How does a small protein grip a surface where greasy and charged side chains lie close together? The target here, a phosphatase, offers a mostly helical site that mixes phenylalanines and other nonpolar residues with glutamines, acids and an arginine. A binder has to repay the cost of stripping water from any polar group it covers. All structures and binding outcomes described here are computed predictions, not measurements.

The target sequence is: MRVGIDLDGVCYNFADSFIHYITGIDHKYNIPKYDGEVDKWHFYRDWGMTDEEFVKHCHNGADDMIIFRQGGQRDNAAEAIDFMRAFGNTIHIVTDRSFGTTPESSEDNTRWWLFSHGIHYDTLTFSADKTSVETDVFIEDKLENYDALVAAGVDCYLVDRPWNQDDTKYRKRVRSIQQFATLVGCMSI

The starting design, a 63-residue minibinder with three helices, is: KDYNLTDEEEAAFLRLGRHWKREVARTGKPMSFADYLRAAARSGDARSRRRRRRARRFVARLL

The two are predicted to dock like this:
């Protein structure tokens, strides 16, 4: 099968790298003690940071080679990916990353992080449109992207995160990429 | 097929997957995960009792 994988919120902890960046500069924000996860999509608003300030820090953090290099690997994603590959599945990473003054700021940092963490893939695509790459099964953290993939006929799974707990309609959920990998393994056996 | 695995079953499946990859690497011989599970389910090694029990569950359920 062609296995689609998102990075941010699935394999990569973006908030982890962003907090690391902000605490390393002279800042005016009231940042609470961080325990390894944020509780909402716009977590920075609680710190006294505007959306405009957040975007500016993201651009600077990408150019400084931090926000796409220094985040933690979620749920031992490298192991889960290699398990799915061992069945003969192909791995297609699709990520919506565009911060920085040039595309190289996000793309080269992303490739460096994937290499450094032993994440093996067949294709890497930088796109906001997750349906732009043809896949059989896909793991996503964002409701909007999940719904678009399902509408395109993709067998999509939503990884449980604080920002995606909308229950107004049925969505197939997993706790992690490890659980997703067991489902892909069952489909492939 | 319905794959509604419990948290315990998921963890067991992934542990068996780690053992499978290690065995393929050790022997250098290709082996399907299904064949690995069948072999582990039949093992007479007393030190592998937990692994054997887990493999038997997946053989019965998936194979």
């Amino acid at each position: 099968m062609r296995v689609g994988i998102d990075l941010d919120g699935v394999c990569y902890n973006f908030a982890d790298s962003f907090i690391h960046y902000i605490t390393g500069i002279d800042h005016k924000y009231n940042i609470p003690k961080y325990d390894g996860e944020v509780d909402k999509w716009h977590f920075y608003r609680d710190w006294g940071m505007t959306d405009e300030e957040f975007v500016k820090h993201c651009h600077n953090g990408a150019d400084d080679m931090i926000i796409f290099r220094q985040g933690g690997q979620r749920d031992n994603a490298a192991e889960a990916i290699d398990f799915m590959r061992a069945f003969g599945n192909t791995i297609h990473i699709v990520t919506d990353r565009s911060f920085g003054t040039t595309p190289e700021s996000s793309e080269d940092n992303t490739r460096w992080w994937l290499f450094s963490h032993g994440i093996h893939y067949d294709t890497l695509t930088f796109s906001a449109d997750k349906t732009s790459v043809e896949t059989d099964v896909f793991i996503e953290d964002k409701l909007e992207n999940y719904d678009a993939l399902v509408a395109a006929g993709v067998d999509c799974y939503l990884v449980d995160r604080p920002w995606n707990q909308d229950d107004t309609k049925y969505r197939k959920r997993v706790r992690s990429i490890q659980q997703f990998a067991t489902l892909v393994g069952c489909m492939s056996i | 097929k319905d794959y509604n695995l419990t948290d315990e079953e998921e963890a067991a499946f992934l542990r068996l997957g780690r053992h499978w990859k290690r065995e393929v690497a050790r022997t250098g011989k290709p082996m399907s995960f299904a064949d690995y599970l069948r072999a582990a389910a039949r093992s007479g090694d007393a030190r592998s009792r937990r692994r054997r029990r887990r493999a038997r569950r997946f053989v019965a359920r998936l194979l």

The first mutant combines Y3A, F13M and A34L. The binder's loop residue Tyr3 rests on target Cys186, Phe13 in helix 1 covers target Phe83, Thr182, Gly185 and Cys186, and Ala34 in helix 2 meets target Ile189. The mutant greatly underperforms the start in silico and is discarded. No reliable binding mode emerges. Removing aromatic rings may cost packing, but no single substitution can be blamed.

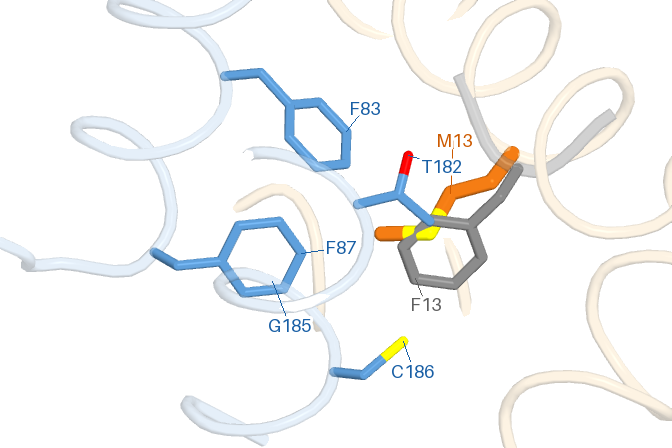
F13M near target Phe83, Thr182 and Cys186, with the old side chain gray, the new one orange and target residues blue. Dashes in these pictures mark polar contacts in a single prediction; the text counts only contacts that most of the models share.

F13H alone changes the ring that lies against target Phe83 and Thr182. It underperforms the starting design in silico, and its placement on the target is uncertain. Histidine is smaller and more polar than phenylalanine, so it probably suits this nonpolar patch less well.

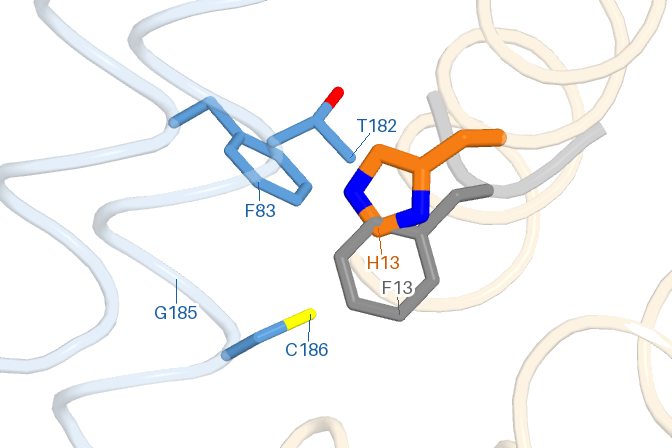
F13H beside target Phe83, Thr182, Gly185 and Cys186.

In binder helix 2, F33M replaces a ring touching target Phe87 and Ile189. The mutant roughly matches the start in silico and is not kept. Methionine retains the Phe87 contact but not Ile189, and binder Leu14 loses target Gln178 and Thr182. A flexible nonpolar chain seems an adequate substitute.

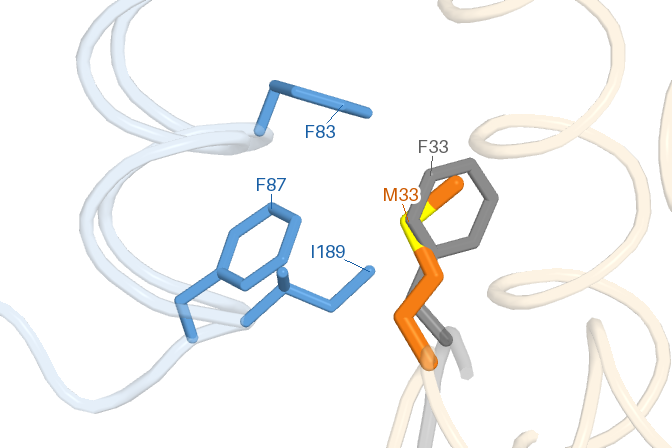
F33M with target Phe83, Phe87 and Ile189.

L37F, in the same helix, enlarges a leucine that only grazes target Ile189. In silico it underperforms the start by a wide margin. With no dependable complex to inspect, contacts cannot explain why, though the ring may disturb the binder's own packing.

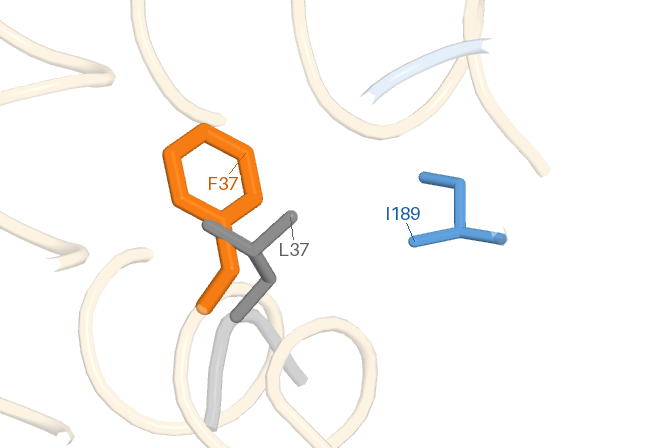
L37F near target Ile189.

E10V removes a helix 1 glutamate that forms a salt bridge with target Arg175 and lies against Gln179 and Thr182. This mutant greatly outperforms the start in silico and becomes the best design so far. Val10 nestles against target Gln178, Gln179 and Thr182. In the binder's loop, Asn4 gains a hydrogen bond to target Gln179, while Leu5 gains a backbone hydrogen bond to target Arg175 and touches Thr182. Binder Phe13 gives up target Gly185. Valine probably covers this spot without the cost of partly burying a polar group, letting the loop settle alongside.

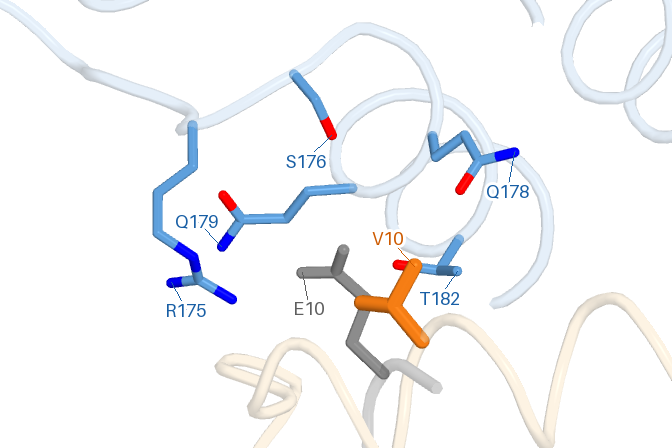
E10V among target Arg175, Gln178, Gln179 and Thr182.

D7E lengthens another helix 1 acid that pairs with target Arg175. It performs about level with the best design so far in silico and is set aside. Glu7 keeps the salt bridge and leans on the arginine, and binder Tyr3 reaches target Leu183. Either acid apparently serves.

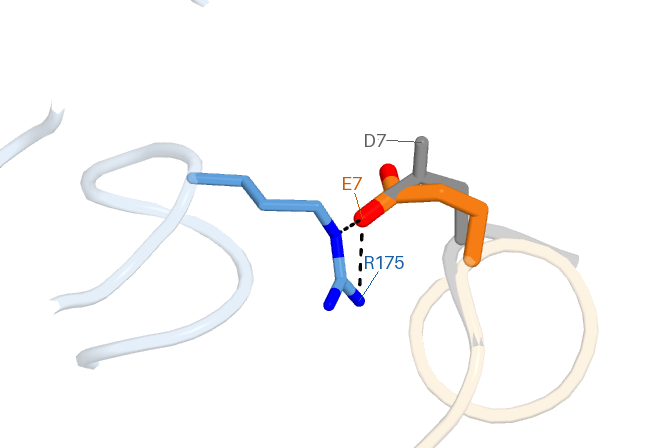
D7E beside target Arg175.

L62E puts an acid in helix 3, where leucine contacts target Cys186. The mutant badly underperforms the best design so far in silico. Glu62 finds no lasting partner and the binder shifts. Its Asn4, Val10 and Phe13 lose target Gln179, Thr182 and Phe83 respectively, although Leu5 picks up target Gln179 and Leu183, and Phe13 reaches Phe87. A charge is probably unwelcome beside this nonpolar surface.

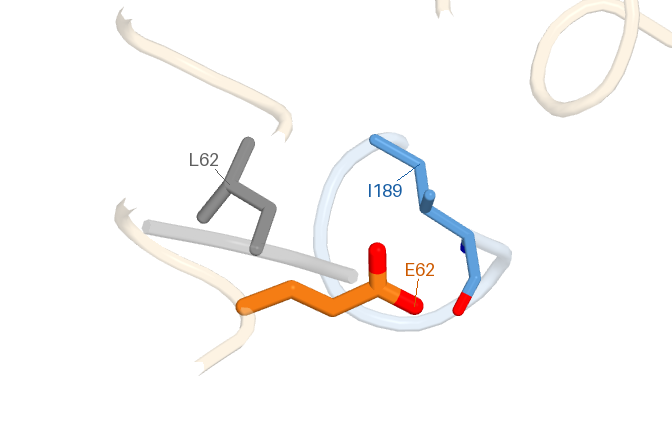
L62E near target Ile189, with the old binder laid onto the new pose.

The next mutant carries N4E, R18N and K21F. Binder Asn4 hydrogen-bonds to target Gln179. In helix 1, Arg18 forms a salt bridge with target Glu79, and Lys21 forms one with target Asp82 while touching Ala86. In silico the combination severely underperforms the best design so far. Glu4 merely brushes target Arg175, Asn18 scarcely reaches Glu79, and Phe21 keeps only Ala86. The combined loss of polar contacts may be responsible, but the substitutions cannot be separated.

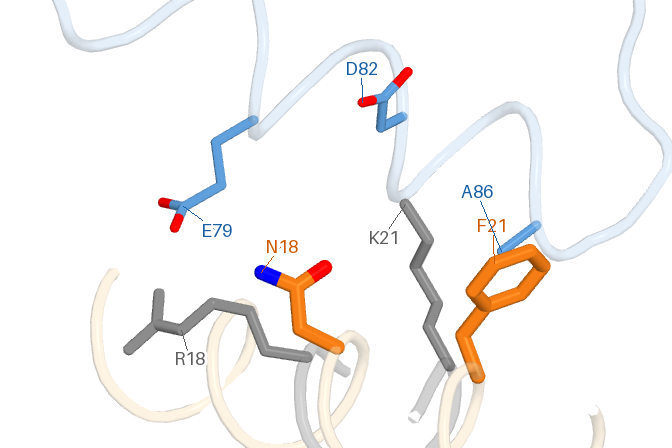
K21F and R18N with target Glu79, Asp82 and Ala86.

G17A adds a methyl group to a helix 1 glycine that hardly contacts target Phe83. Performance in silico is essentially unchanged, so glycine stays. Ala17 now presses on Phe83, and binder Tyr3 and Phe13 gain contacts, but the hydrogen bonds from binder Asn4 and Leu5 disappear and Val10 leaves target Gln178. Gains and losses may cancel.

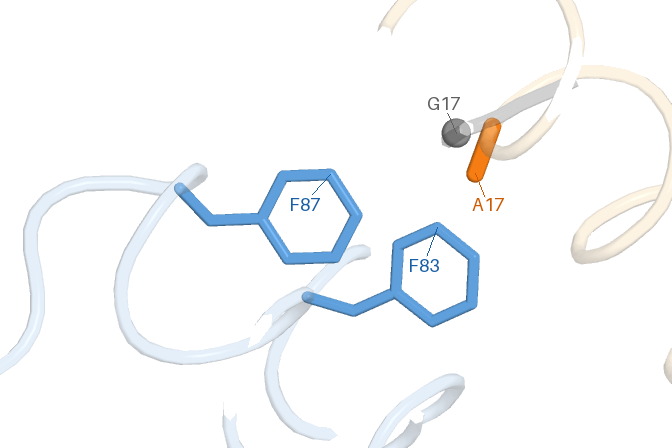
G17A next to target Phe83 and Phe87.

V10Q, A34I and L62V together change one residue in each binder helix. Val10 sits against target Gln178, Gln179 and Thr182, Ala34 now only skims target Ile189, and Leu62 contacts target Cys186. The mutant greatly underperforms the best design so far in silico, and no trustworthy complex is predicted. Glutamine returns polarity to position 10, while isoleucine and valine favor helices less than the residues they replace. Any of these changes could contribute.

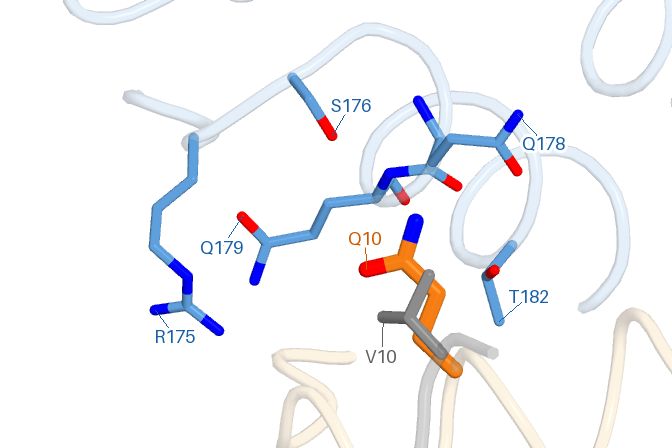
V10Q among target Arg175, Gln178, Gln179 and Thr182.

L5F alters the loop leucine that touches target Thr182 and makes a backbone hydrogen bond with Arg175. This mutant is on a par with the best design so far in silico and is not adopted. Phe5 keeps those contacts and adds target Leu183 and Cys186, yet binder Asn4 loses its hydrogen bond, and Val10 and Leu14 lose target Thr182. The ring seems to gain at its neighbors' expense.

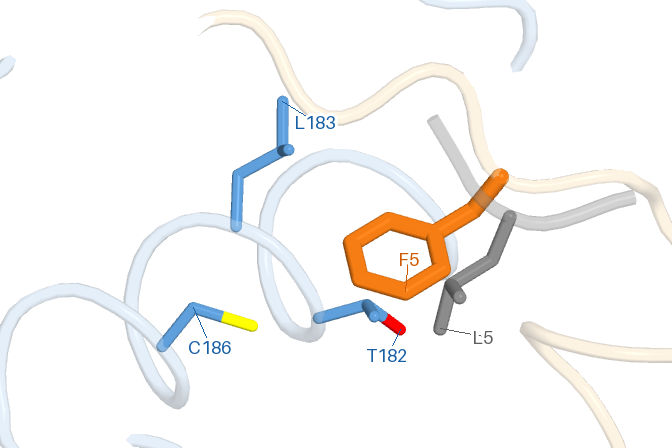
L5F with target Thr182, Leu183 and Cys186.

K21R exchanges the helix 1 lysine that pairs with target Asp82 and touches Ala86. In silico it outperforms the best design so far and takes its place. Arg21 lies against both target residues, though it forms no salt bridge. The contacts do not clearly explain the gain, but arginine's broad, flat end may cover this surface better while keeping a positive charge near the acid.

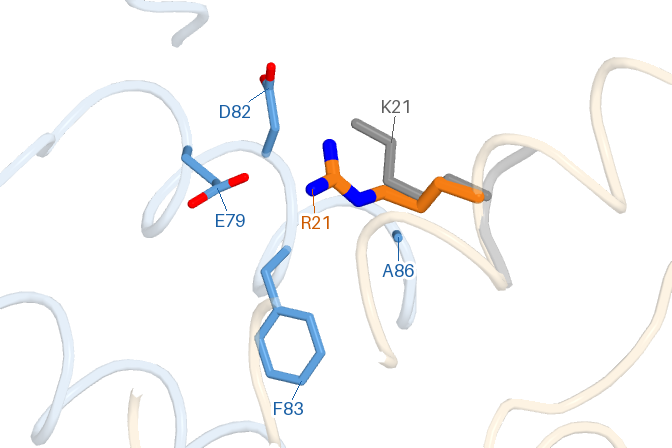
K21R near target Glu79, Asp82, Phe83 and Ala86.

V24I adds a carbon to a helix 1 valine that has no persistent contact with the target. The mutant about equals the best design so far in silico and is left behind. Ile24 likewise finds no partner, although binder Trp20 gains target Phe83 and binder Ala34 gains target Ile189. The position probably lies too far from the interface for so small a change to matter.

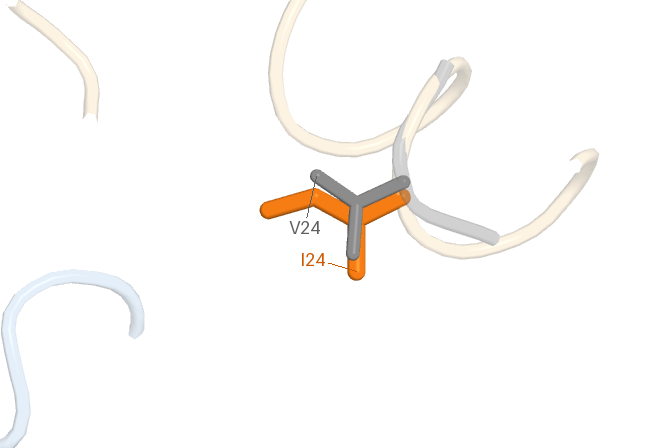
V24I, with no target residue close enough to be drawn.

Another mutant joins D7E, A34W and R54D. Binder Asp7 pairs with target Arg175, Ala34 lightly brushes target Ile189, and Arg54 in helix 3 has no regular target partner. The combination outperforms the best design so far in silico, and all three substitutions are carried forward. Glu7 preserves the salt bridge, and Asp54 does not engage the target. Trp34 spreads over target Phe87, Gly185, Cys186 and Ile189 and hydrogen-bonds to Ser188, while binder Phe13 and Leu62 release Cys186. The indole's wide coverage is a plausible explanation, especially as D7E made little difference alone, but A34W and R54D have not been tested separately.

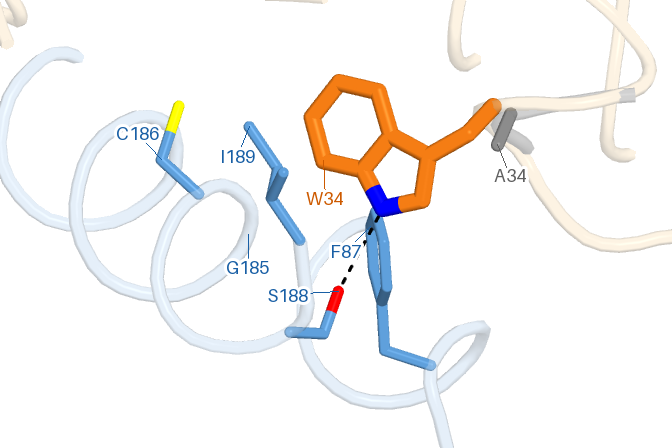
A34W with target Phe87, Gly185, Cys186, Ser188 and Ile189.

R18Q replaces the helix 1 arginine that forms a salt bridge with target Glu79. In silico the mutant is comparable to the best design so far, and arginine is retained. Gln18 rests on Glu79 and hydrogen-bonds to it, suggesting that a neutral donor of sufficient length can stand in for the charge.

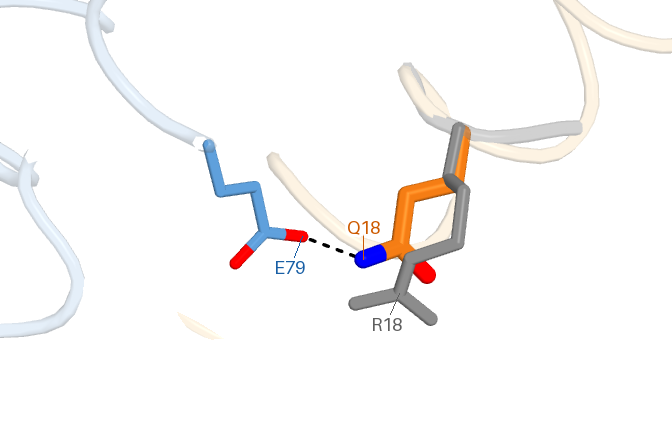
R18Q beside target Glu79.

L14R places an arginine in helix 1, where leucine contacts target Phe83, Gln178 and Thr182. It underperforms the best design so far by a large margin in silico, with no credible bound arrangement. Leucine probably fills a sheltered spot where a long, charged side chain is costly to bury.

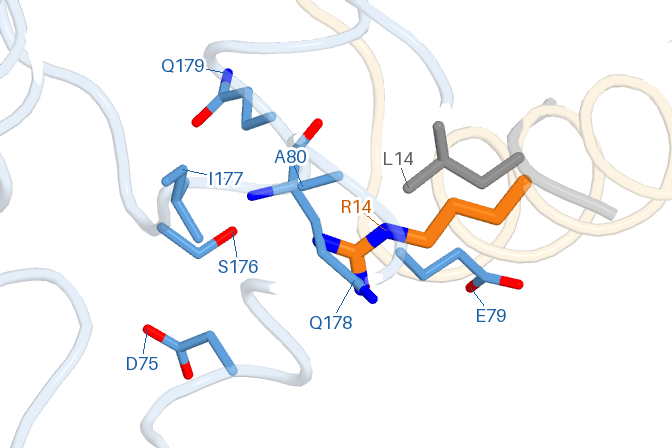
L14R laid onto the earlier design's pose, near target Glu79, Gln178 and Gln179.

The best design overall carries D7E, E10V, K21R, A34W and R54D. It greatly outperforms the start in silico, and its interface is predicted with confidence.

Its sequence is: KDYNLTEEEVAAFLRLGRHWRREVARTGKPMSFWDYLRAAARSGDARSRRRRRDARRFVARLL

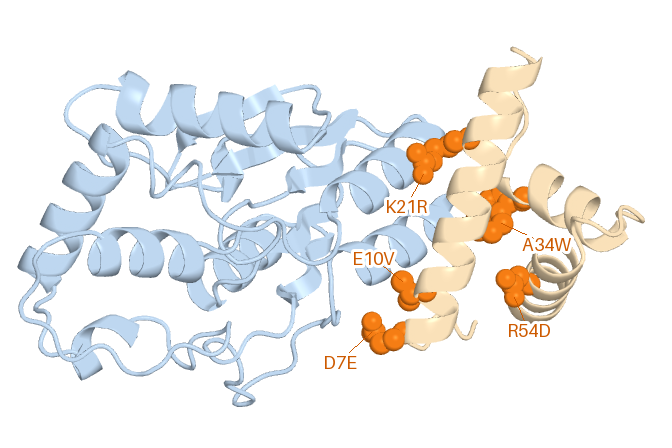
The final complex, with the target pale blue, the binder pale orange and side chains that differ from the start as orange spheres.

For this target, the predictions favor a nonpolar center with a polar rim. Binder Phe13 and Leu14 cover target Phe83 and Thr182, while Trp20 and Phe33 meet target Phe83 and Phe87, with methionine tolerated at position 33. A compact, nonpolar valine at binder position 10, against target Gln178, Gln179 and Thr182, gives the largest predicted gain. Tryptophan at position 34 spans the surface from target Phe87 to Ile189, though its support comes from a combined mutant.

At the rim, the predictions favor an acid at binder position 7 for target Arg175, a long hydrogen-bond donor at 18 for target Glu79, and arginine at 21 over target Asp82 and Ala86. The binder's loop adds hydrogen bonds through Asn4 and Leu5. The computed results argue against histidine at binder position 13, arginine at 14, phenylalanine at 37 and glutamate at 62, and they show no clear benefit from extra bulk at 5 or 17, where new contacts come with losses elsewhere.